# Shaping a minibinder against single-stranded DNA-binding protein

The target is a single-stranded DNA-binding protein from Pseudomonadota, or possibly one domain of it. The site is a patch of β-strands and neighbouring loops, with arginines set among threonines and a few nonpolar side chains. All structures and binding effects here come from prediction, and none has been measured.

Target sequence: MQKNVFVGNLAKTPTITGTGDRAVARFTLIANEYAGKDRETGEARERSVSIQFTAFRGKAESIAKHAMRGDQLIVDYRVENNDYEKDGETVYGFNFIVEDFQFGAPGKEKREQFKASV

Starting binder, a 79-residue helical minibinder: GFRLLKEFYRELKRAGAGNEEFQRLFRELDRYFERAERRLGIESDEELIDQFYMIVANMPEEFQRFVNRQDREFYARNQ

Co-folded model of the target and the binder:
């Protein structure tokens, strides 16, 4: 059983390939996380964490249609193995598959676009 | 199905034959189809189709736009 949630901001406006049942969108979310304190200044340190997600079908279309660079997404996801052979060796990898999502805070670009449409 | 995807791919290659920058990308997709033929009966058509579009989704945006234009035209004819 997996329980996975990631909250982050889009690194780029998502692209999509295919339509309908063939639709796939891949996108990267970036989250800044607390990474302890700087020993000399006492200031909080941050570390960026990024995950590339894959969405399918209606979720892919909704994300590609509405989301822009910098927008926050809240993603429930599953991790799948993505192992393949290259030159006789197994390359071990993972896919991060969107199961559900919500739009969070809009990014700067979306806020500017909204102002222009009023 | 997967058979229709192979027909689409043949048309993609034909439409993109004159673009030198696309040829490396077609070679990568050729390798995908070689692997996919070995996976027939093990993976579903849907899984194989998803893999194709996942691979394209990691390619340069110019190529993605080209594929999407061809995808729209091809599947409109085959509805």
């Amino acid at each position: 059983m997996q329980k996975n949630v990631f909250v982050g901001n889009l690194a780029k406006t998502p692209t999509i390939t295919g339509t309908g049942d063939r639709a796939v969108a891949r996108f990267t979310l970036i989250a800044n996380e607390y990474a302890g304190k700087d020993r000399e200044t006492g200031e909080a340190r941050e570390r960026s964490v990024s995950i590339q997600f894959t969405a399918f079908r209606g979720k892919a279309e909704s994300i590609a249609k509405h989301a822009m660079r910098g927008d926050q997404l809240i993603v429930d996801y599953r991790v799948e193995n993505n192992d393949y052979e290259k030159d006789g060796e197994t390359v071990y990898g993972f896919n991060f598959i969107v199961e559900d999502f919500q739009f969070g805070a809009p990014g700067k670009e979306k806020r500017e676009q909204f102002k222009a449409s009023v | 199905g997967f058979r229709l995807l192979k027909e689409f791919y043949r048309e993609l290659k034909r439409a993109g034959a004159g673009n030198e920058e696309f040829q490396r990308l077609f070679r990568e997709l050729d390798r995908y189809f070689e692997r996919a033929e070995r996976r027939l009966g093990i993976e579903s058509d849907e899984e194989l189709i998803d893999q194709f579009y996942m691979i394209v989704a990691n390619m340069p945006e110019e190529f993605q736009r080209f594929v999407n234009r061809q995808d729209r035209e091809f599947y409109a004819r085959n509805q």

At the outset, binder helix 3 crosses target V24, R26, T54 and F56 and reaches R57. Helix 4 follows the target loop around T17, and both helices touch target R22. Each mutant is made from the best design so far, called the parent, and compared with it. Changes always refer to the binder.

## The acidic residues near target R57

D50G makes the binder bind much worse in the prediction. Binder D50, in helix 3, rests against target F56 and forms a salt bridge with R57. With glycine, the complex cannot be modelled reliably. Glycine offers neither charge nor side-chain surface, and it also tends to destabilize helices.

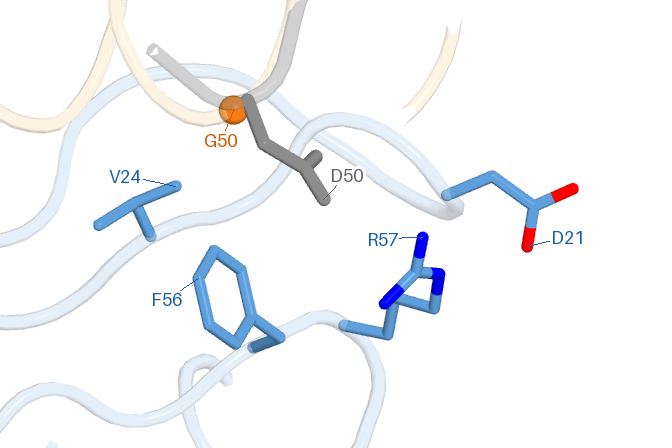
D50G near target D21, V24, F56 and R57, with the old side chain in gray, the new one in orange and target residues in blue. The close-ups each come from a single predicted structure, whose polar contacts are dashed; a bond that most other predictions lack is treated as absent in the text.

D50S yields a binder predicted to grip less firmly than the parent. Serine only grazes target V24, F56 and R57, and the salt bridge is gone. Both replacements suggest that this position needs the charge and reach of aspartate.

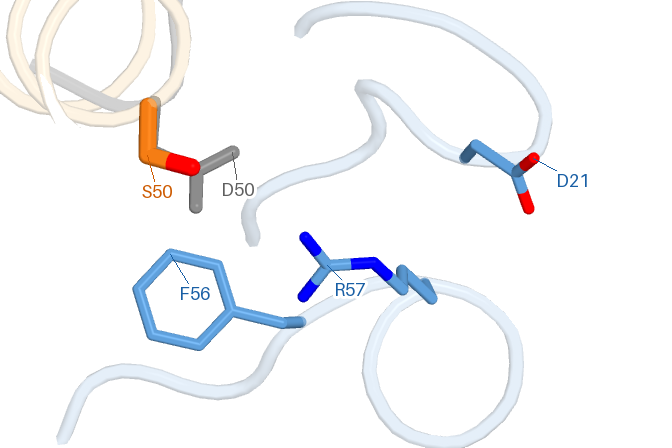
D50S beside target D21, F56 and R57.

With E46Q, computed affinity increases. Binder E46, a turn earlier in helix 3, also forms a salt bridge with target R57. Glutamine stays against R57 and adds a hydrogen bond to the backbone of target D21. A neutral amide may sit more comfortably near that acidic residue, while D50 still pairs with the arginine. E46Q is carried forward.

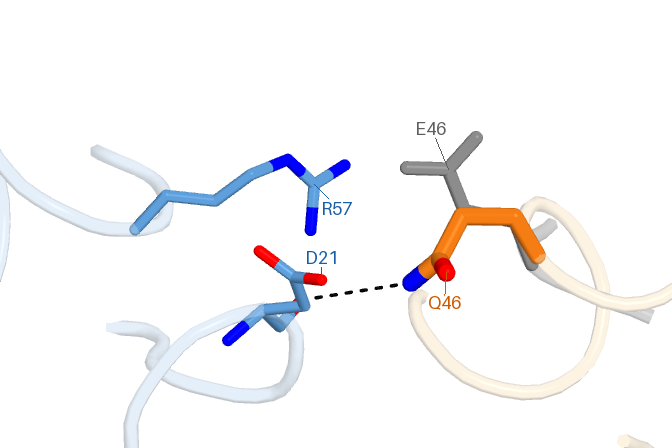
E46Q with target D21 and R57.

## Across helices 3 and 4

Together, I49Y, D50S, N58T and Q64E greatly weaken the predicted association. In the parent, I49 brushes target R22, N58 hydrogen-bonds to target R26 and Q52, and Q64 hydrogen-bonds to target T15. The mutant has no dependable placement. D50S is already unfavorable alone, but the share of the other changes is unknown.

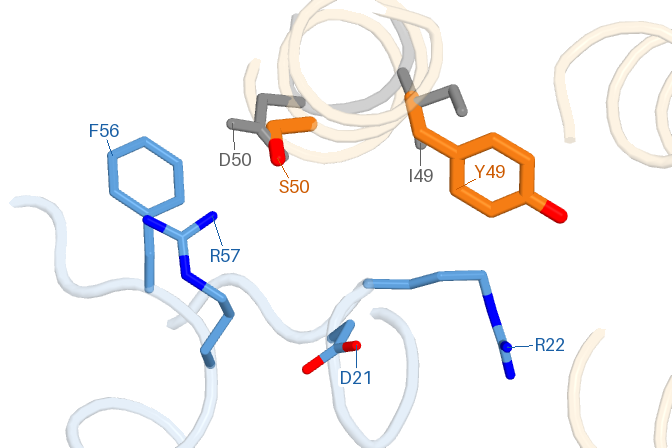
D50S and I49Y among target D21, R22, F56 and R57.

Combining D50G, A57E, E61I and Q64M makes modelled binding much worse. Binder A57 normally lies against target R26, E61 against T15, and Q64 against T17. Again the docking is uncertain. Since D50G causes a large loss by itself, we learn little about its companions.

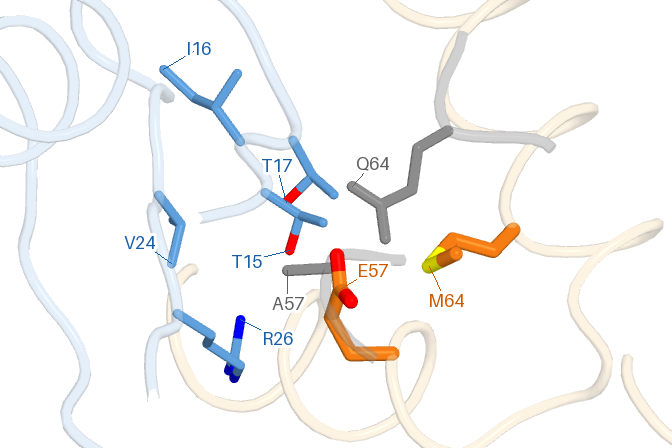
A57E and Q64M near target T15, T17, V24 and R26.

## Helix 2 and other outlying positions

E37D yields a binder expected to grip about as firmly as the parent, which is retained. Neither acid makes lasting contact with the target from this spot in helix 2, so shortening the side chain plausibly matters little.

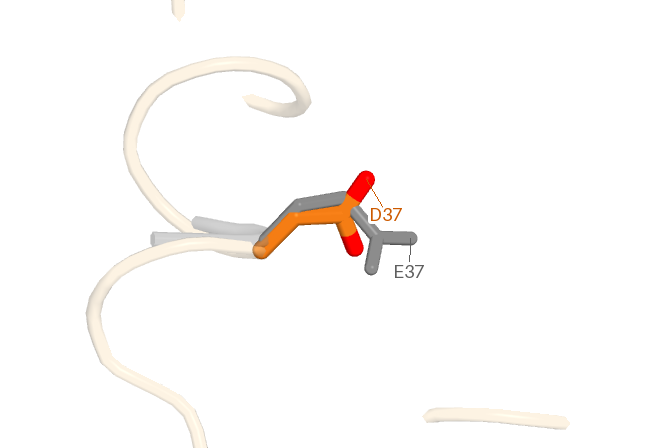
E37D, with no target residue close enough to draw.

With L25H, R27A and R31A in helix 2, plus Q70L in helix 4, predicted affinity rises. None of these positions touches the target consistently, before or after. Elsewhere, the hydrogen bond to target R26 from binder N58 gives way to one from the backbone of binder M54. The effect may be indirect, but the contacts do not explain it or single out a change. All four are carried forward.

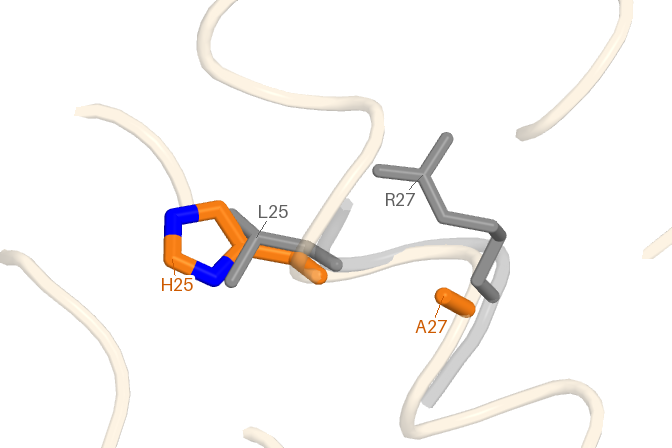
L25H and R27A, with no target residue near enough to show.

## The central patch and target R22

The set Y53D, N58V, N68S and D71E sharply weakens the computed association. In the parent, Y53 in helix 3 nestles among target T17, G18, R22 and V24, and N58 bonds to Q52. From helix 4, N68 hydrogen-bonds to the backbone of target I16 and G18, while D71 forms a salt bridge with R22. No trustworthy arrangement emerges for the mutant, and the cause could lie at any of these positions.

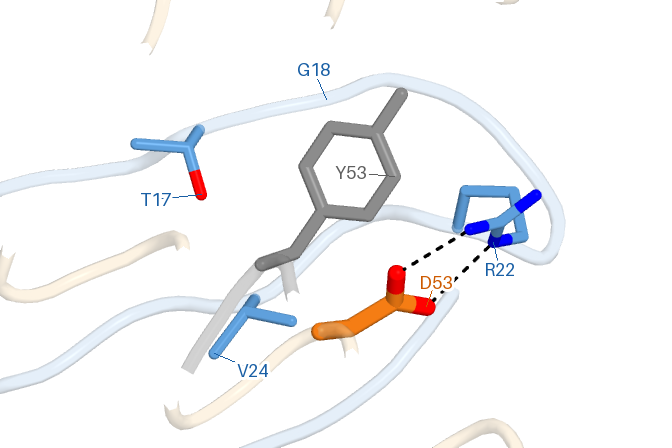
Y53D with target T17, G18, R22 and V24.

M54K, E61L, Q64N and Y75W make the binder bind much worse, as modelled. Binder M54 covers target T54 and F56 and bonds through its backbone to R26, whereas lysine keeps only the T54 contact. L61 scarcely reaches target T15, N64 bonds to T17 instead of T15, and W75 lies against R22 as tyrosine does. Binder Y53 also loses its hydrogen bonds to T17 and R22. A positive charge on a partly nonpolar patch near R26 is one plausible cause, though it is not isolated.

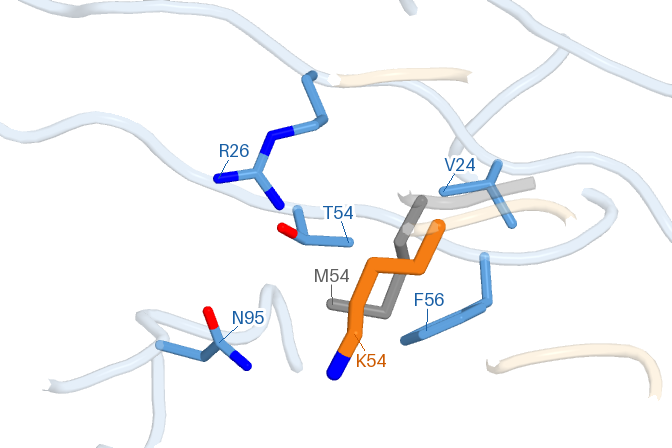
M54K over target V24, R26, T54, F56 and N95.

Q46D, I49E, M54F and Y75F yield a binder with a far weaker predicted grip, and its position cannot be settled. These changes remove the amide that bonds to target D21, alter the side chains of I49 and Y75 that lie against R22, and put a rigid ring in place of the flexible methionine. Any of them could contribute.

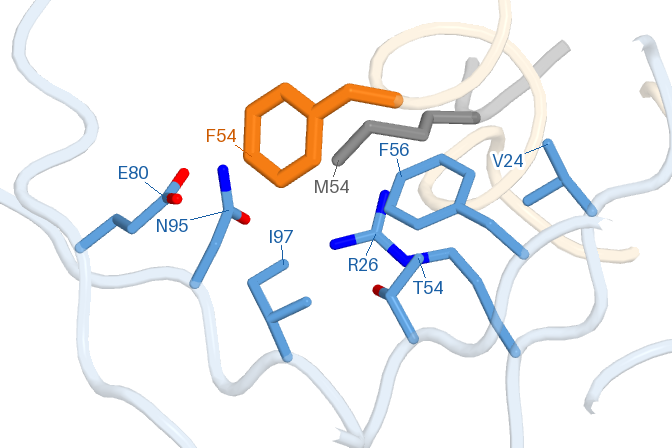
M54F laid onto the earlier design's pose, near target V24, R26, T54, F56 and N95.

With D71K, computed affinity falls steeply. Binder D71 pairs with target R22, and lysine would put like charges together. The mutant finds no convincing fit, which suggests that this salt bridge helps anchor helix 4.

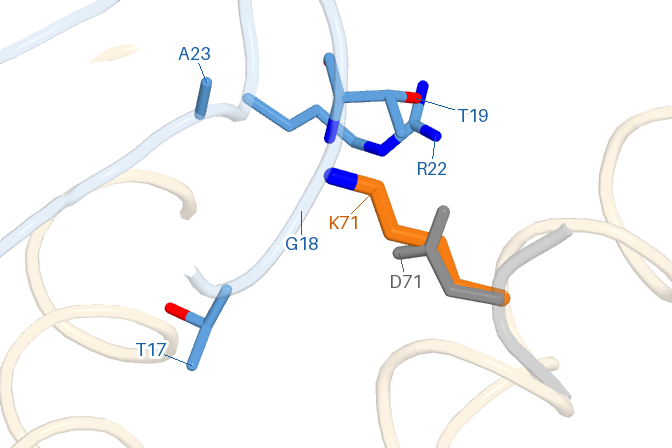
D71K superimposed on the earlier design's pose, beside target T17, G18, T19 and R22.

I49F, Y53V, N58R and N68Q greatly weaken the predicted association, leaving no reliable model of the complex. Valine lacks the broad ring of Y53, and R58 would bring positive charge close to target R26. The contact of I49 with target R22 and the loop bonds of N68 are also at stake, so the effects cannot be separated.

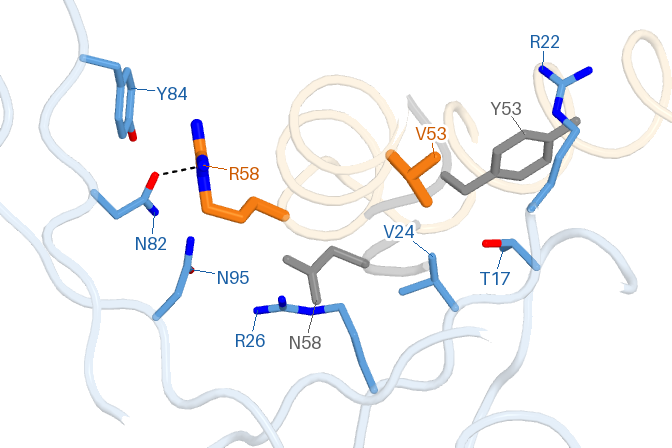
Y53V and N58R among target T17, R22, V24 and R26.

## Target E80 and the T17 loop

E47K with F66L makes the binder bind better in the prediction. Binder E47, in helix 3, has no persistent partner, but lysine forms a salt bridge with target E80. Position 66, in helix 4, stays out of regular contact. Binder D71 also gains a hydrogen bond to target T19, while Y53 loses its bond to R22. The new charge pair is an appealing explanation, although neither change is tested alone. Both are carried forward.

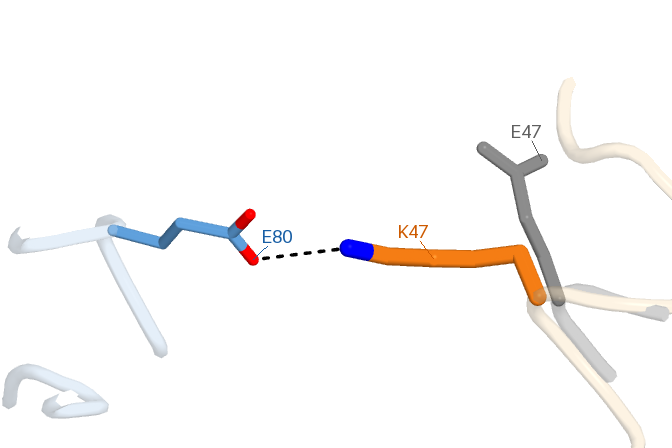
E47K facing target E80.

N68Q yields a binder expected to grip less firmly. Asparagine hydrogen-bonds to the backbone of target I16 and G18. The longer glutamine keeps the G18 bond and leans on T17 and G18, but loses I16. Binder D71 gains contacts with G18 and the T19 backbone, apparently without making up the difference. The shorter amide seems to match the loop better.

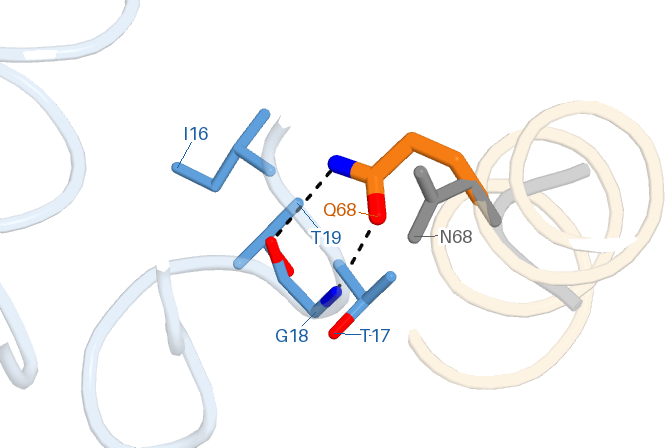
N68Q along target I16, T17, G18 and T19.

## The face of helix 3 and its neighbours

With Y53S and Y75M, modelled affinity drops substantially. Serine touches target V24 and bonds to the R22 backbone, but gives up the tyrosine's hold on T17 and G18. M75 only skims target T19 and R22. Binder V56 leaves T17, the contacts with R26 rearrange, and binder L5 and F8 now meet R22. Losing both aromatic rings probably lets the binder settle into a poorer fit.

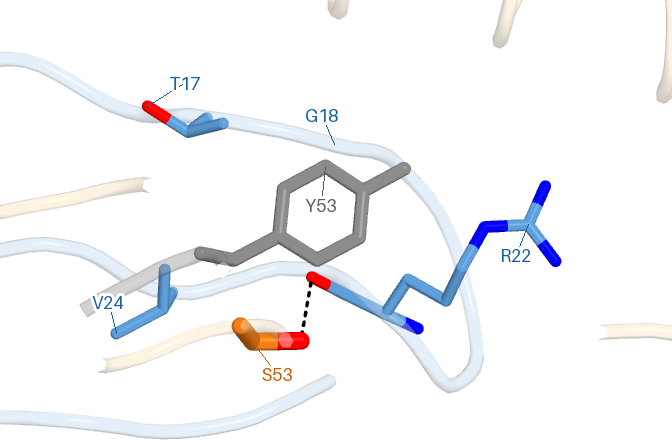
Y53S near target T17, G18, R22 and V24.

M54Y and D71M severely weaken the computed association, and the binder's placement becomes uncertain. In this parent, M54 fits among target R26, T54, F56 and N95, where a tyrosine may be too bulky. Methionine at 71 can replace neither the salt bridge to R22 nor the aspartate's bond to T19. Either change could account for the loss.

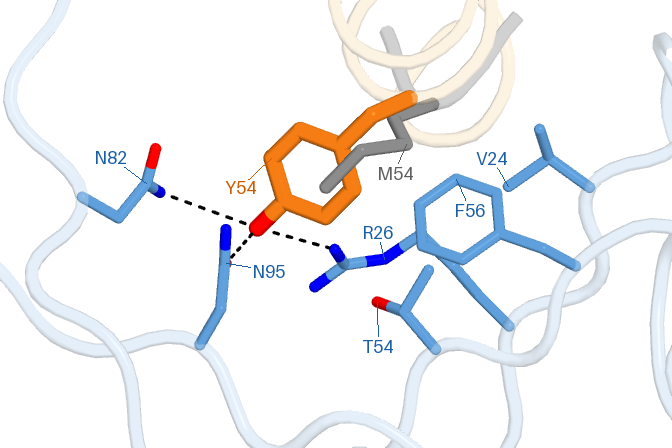
M54Y among target R26, T54, F56 and N95.

R38Q, Y53N, N58G and E61D make predicted binding much worse. Position 38, in helix 2, remains off the interface. N53 touches target T17 and V24 and bonds to the R22 backbone, but loses G18 and the backbone bond to T17. G58 loses the bond to target Q52 and hardly meets R26. D61 trades target T15 for a salt bridge with K12, while binder Q46 loses R57 and D71 loses T19. The new charge pair seemingly cannot offset a thinner central interface.

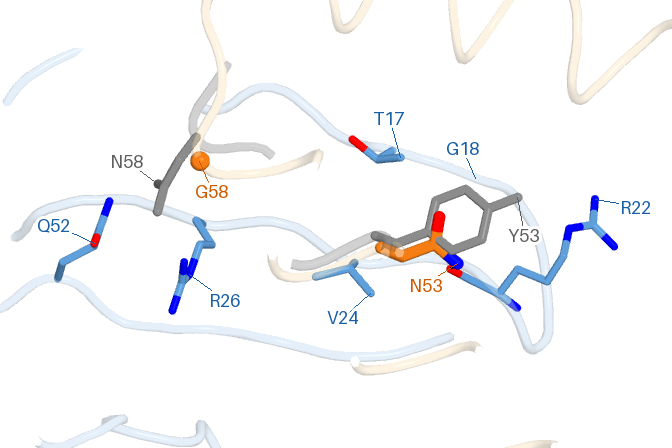
Y53N and N58G with target T17, G18, R22, V24, R26 and Q52.

## What the target wants

The best design carries L25H, R27A, R31A, E46Q, E47K, F66L and Q70L. It is predicted to bind far better than the starting binder, with a confidently modelled interface.

Final sequence: GFRLLKEFYRELKRAGAGNEEFQRHFAELDAYFERAERRLGIESDQKLIDQFYMIVANMPEEFQRLVNRLDREFYARNQ

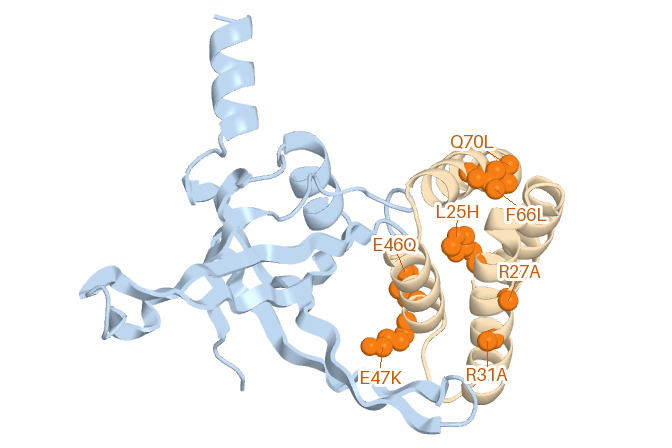
The final complex, with the target in pale blue, the binder in pale orange and side chains that differ from the start as orange spheres.

Single changes give the clearest lessons. The predictions favor aspartate at binder positions 50 and 71, facing target R57 and R22. They prefer glutamine to glutamate at 46, near the target D21 backbone, and asparagine to glutamine at 68, against the I16 and G18 backbone.

Combined changes give more tentative support to tyrosine at 53 against the target's T17 loop and V24, flexible methionine at 54 over T54 and F56, asparagine at 58 beside Q52, and lysine at 47 opposite E80. Binder I49 and Y75 flank target R22, V56 and A57 supply small nonpolar contacts, and E61 and Q64 meet target T15, though none is tested alone.

The predictions argue against glycine or serine at 50, positive charge at 71 and a longer amide at 68. With less certainty, they also disfavor shrinking Y53 or replacing M54 with a charged or aromatic side chain.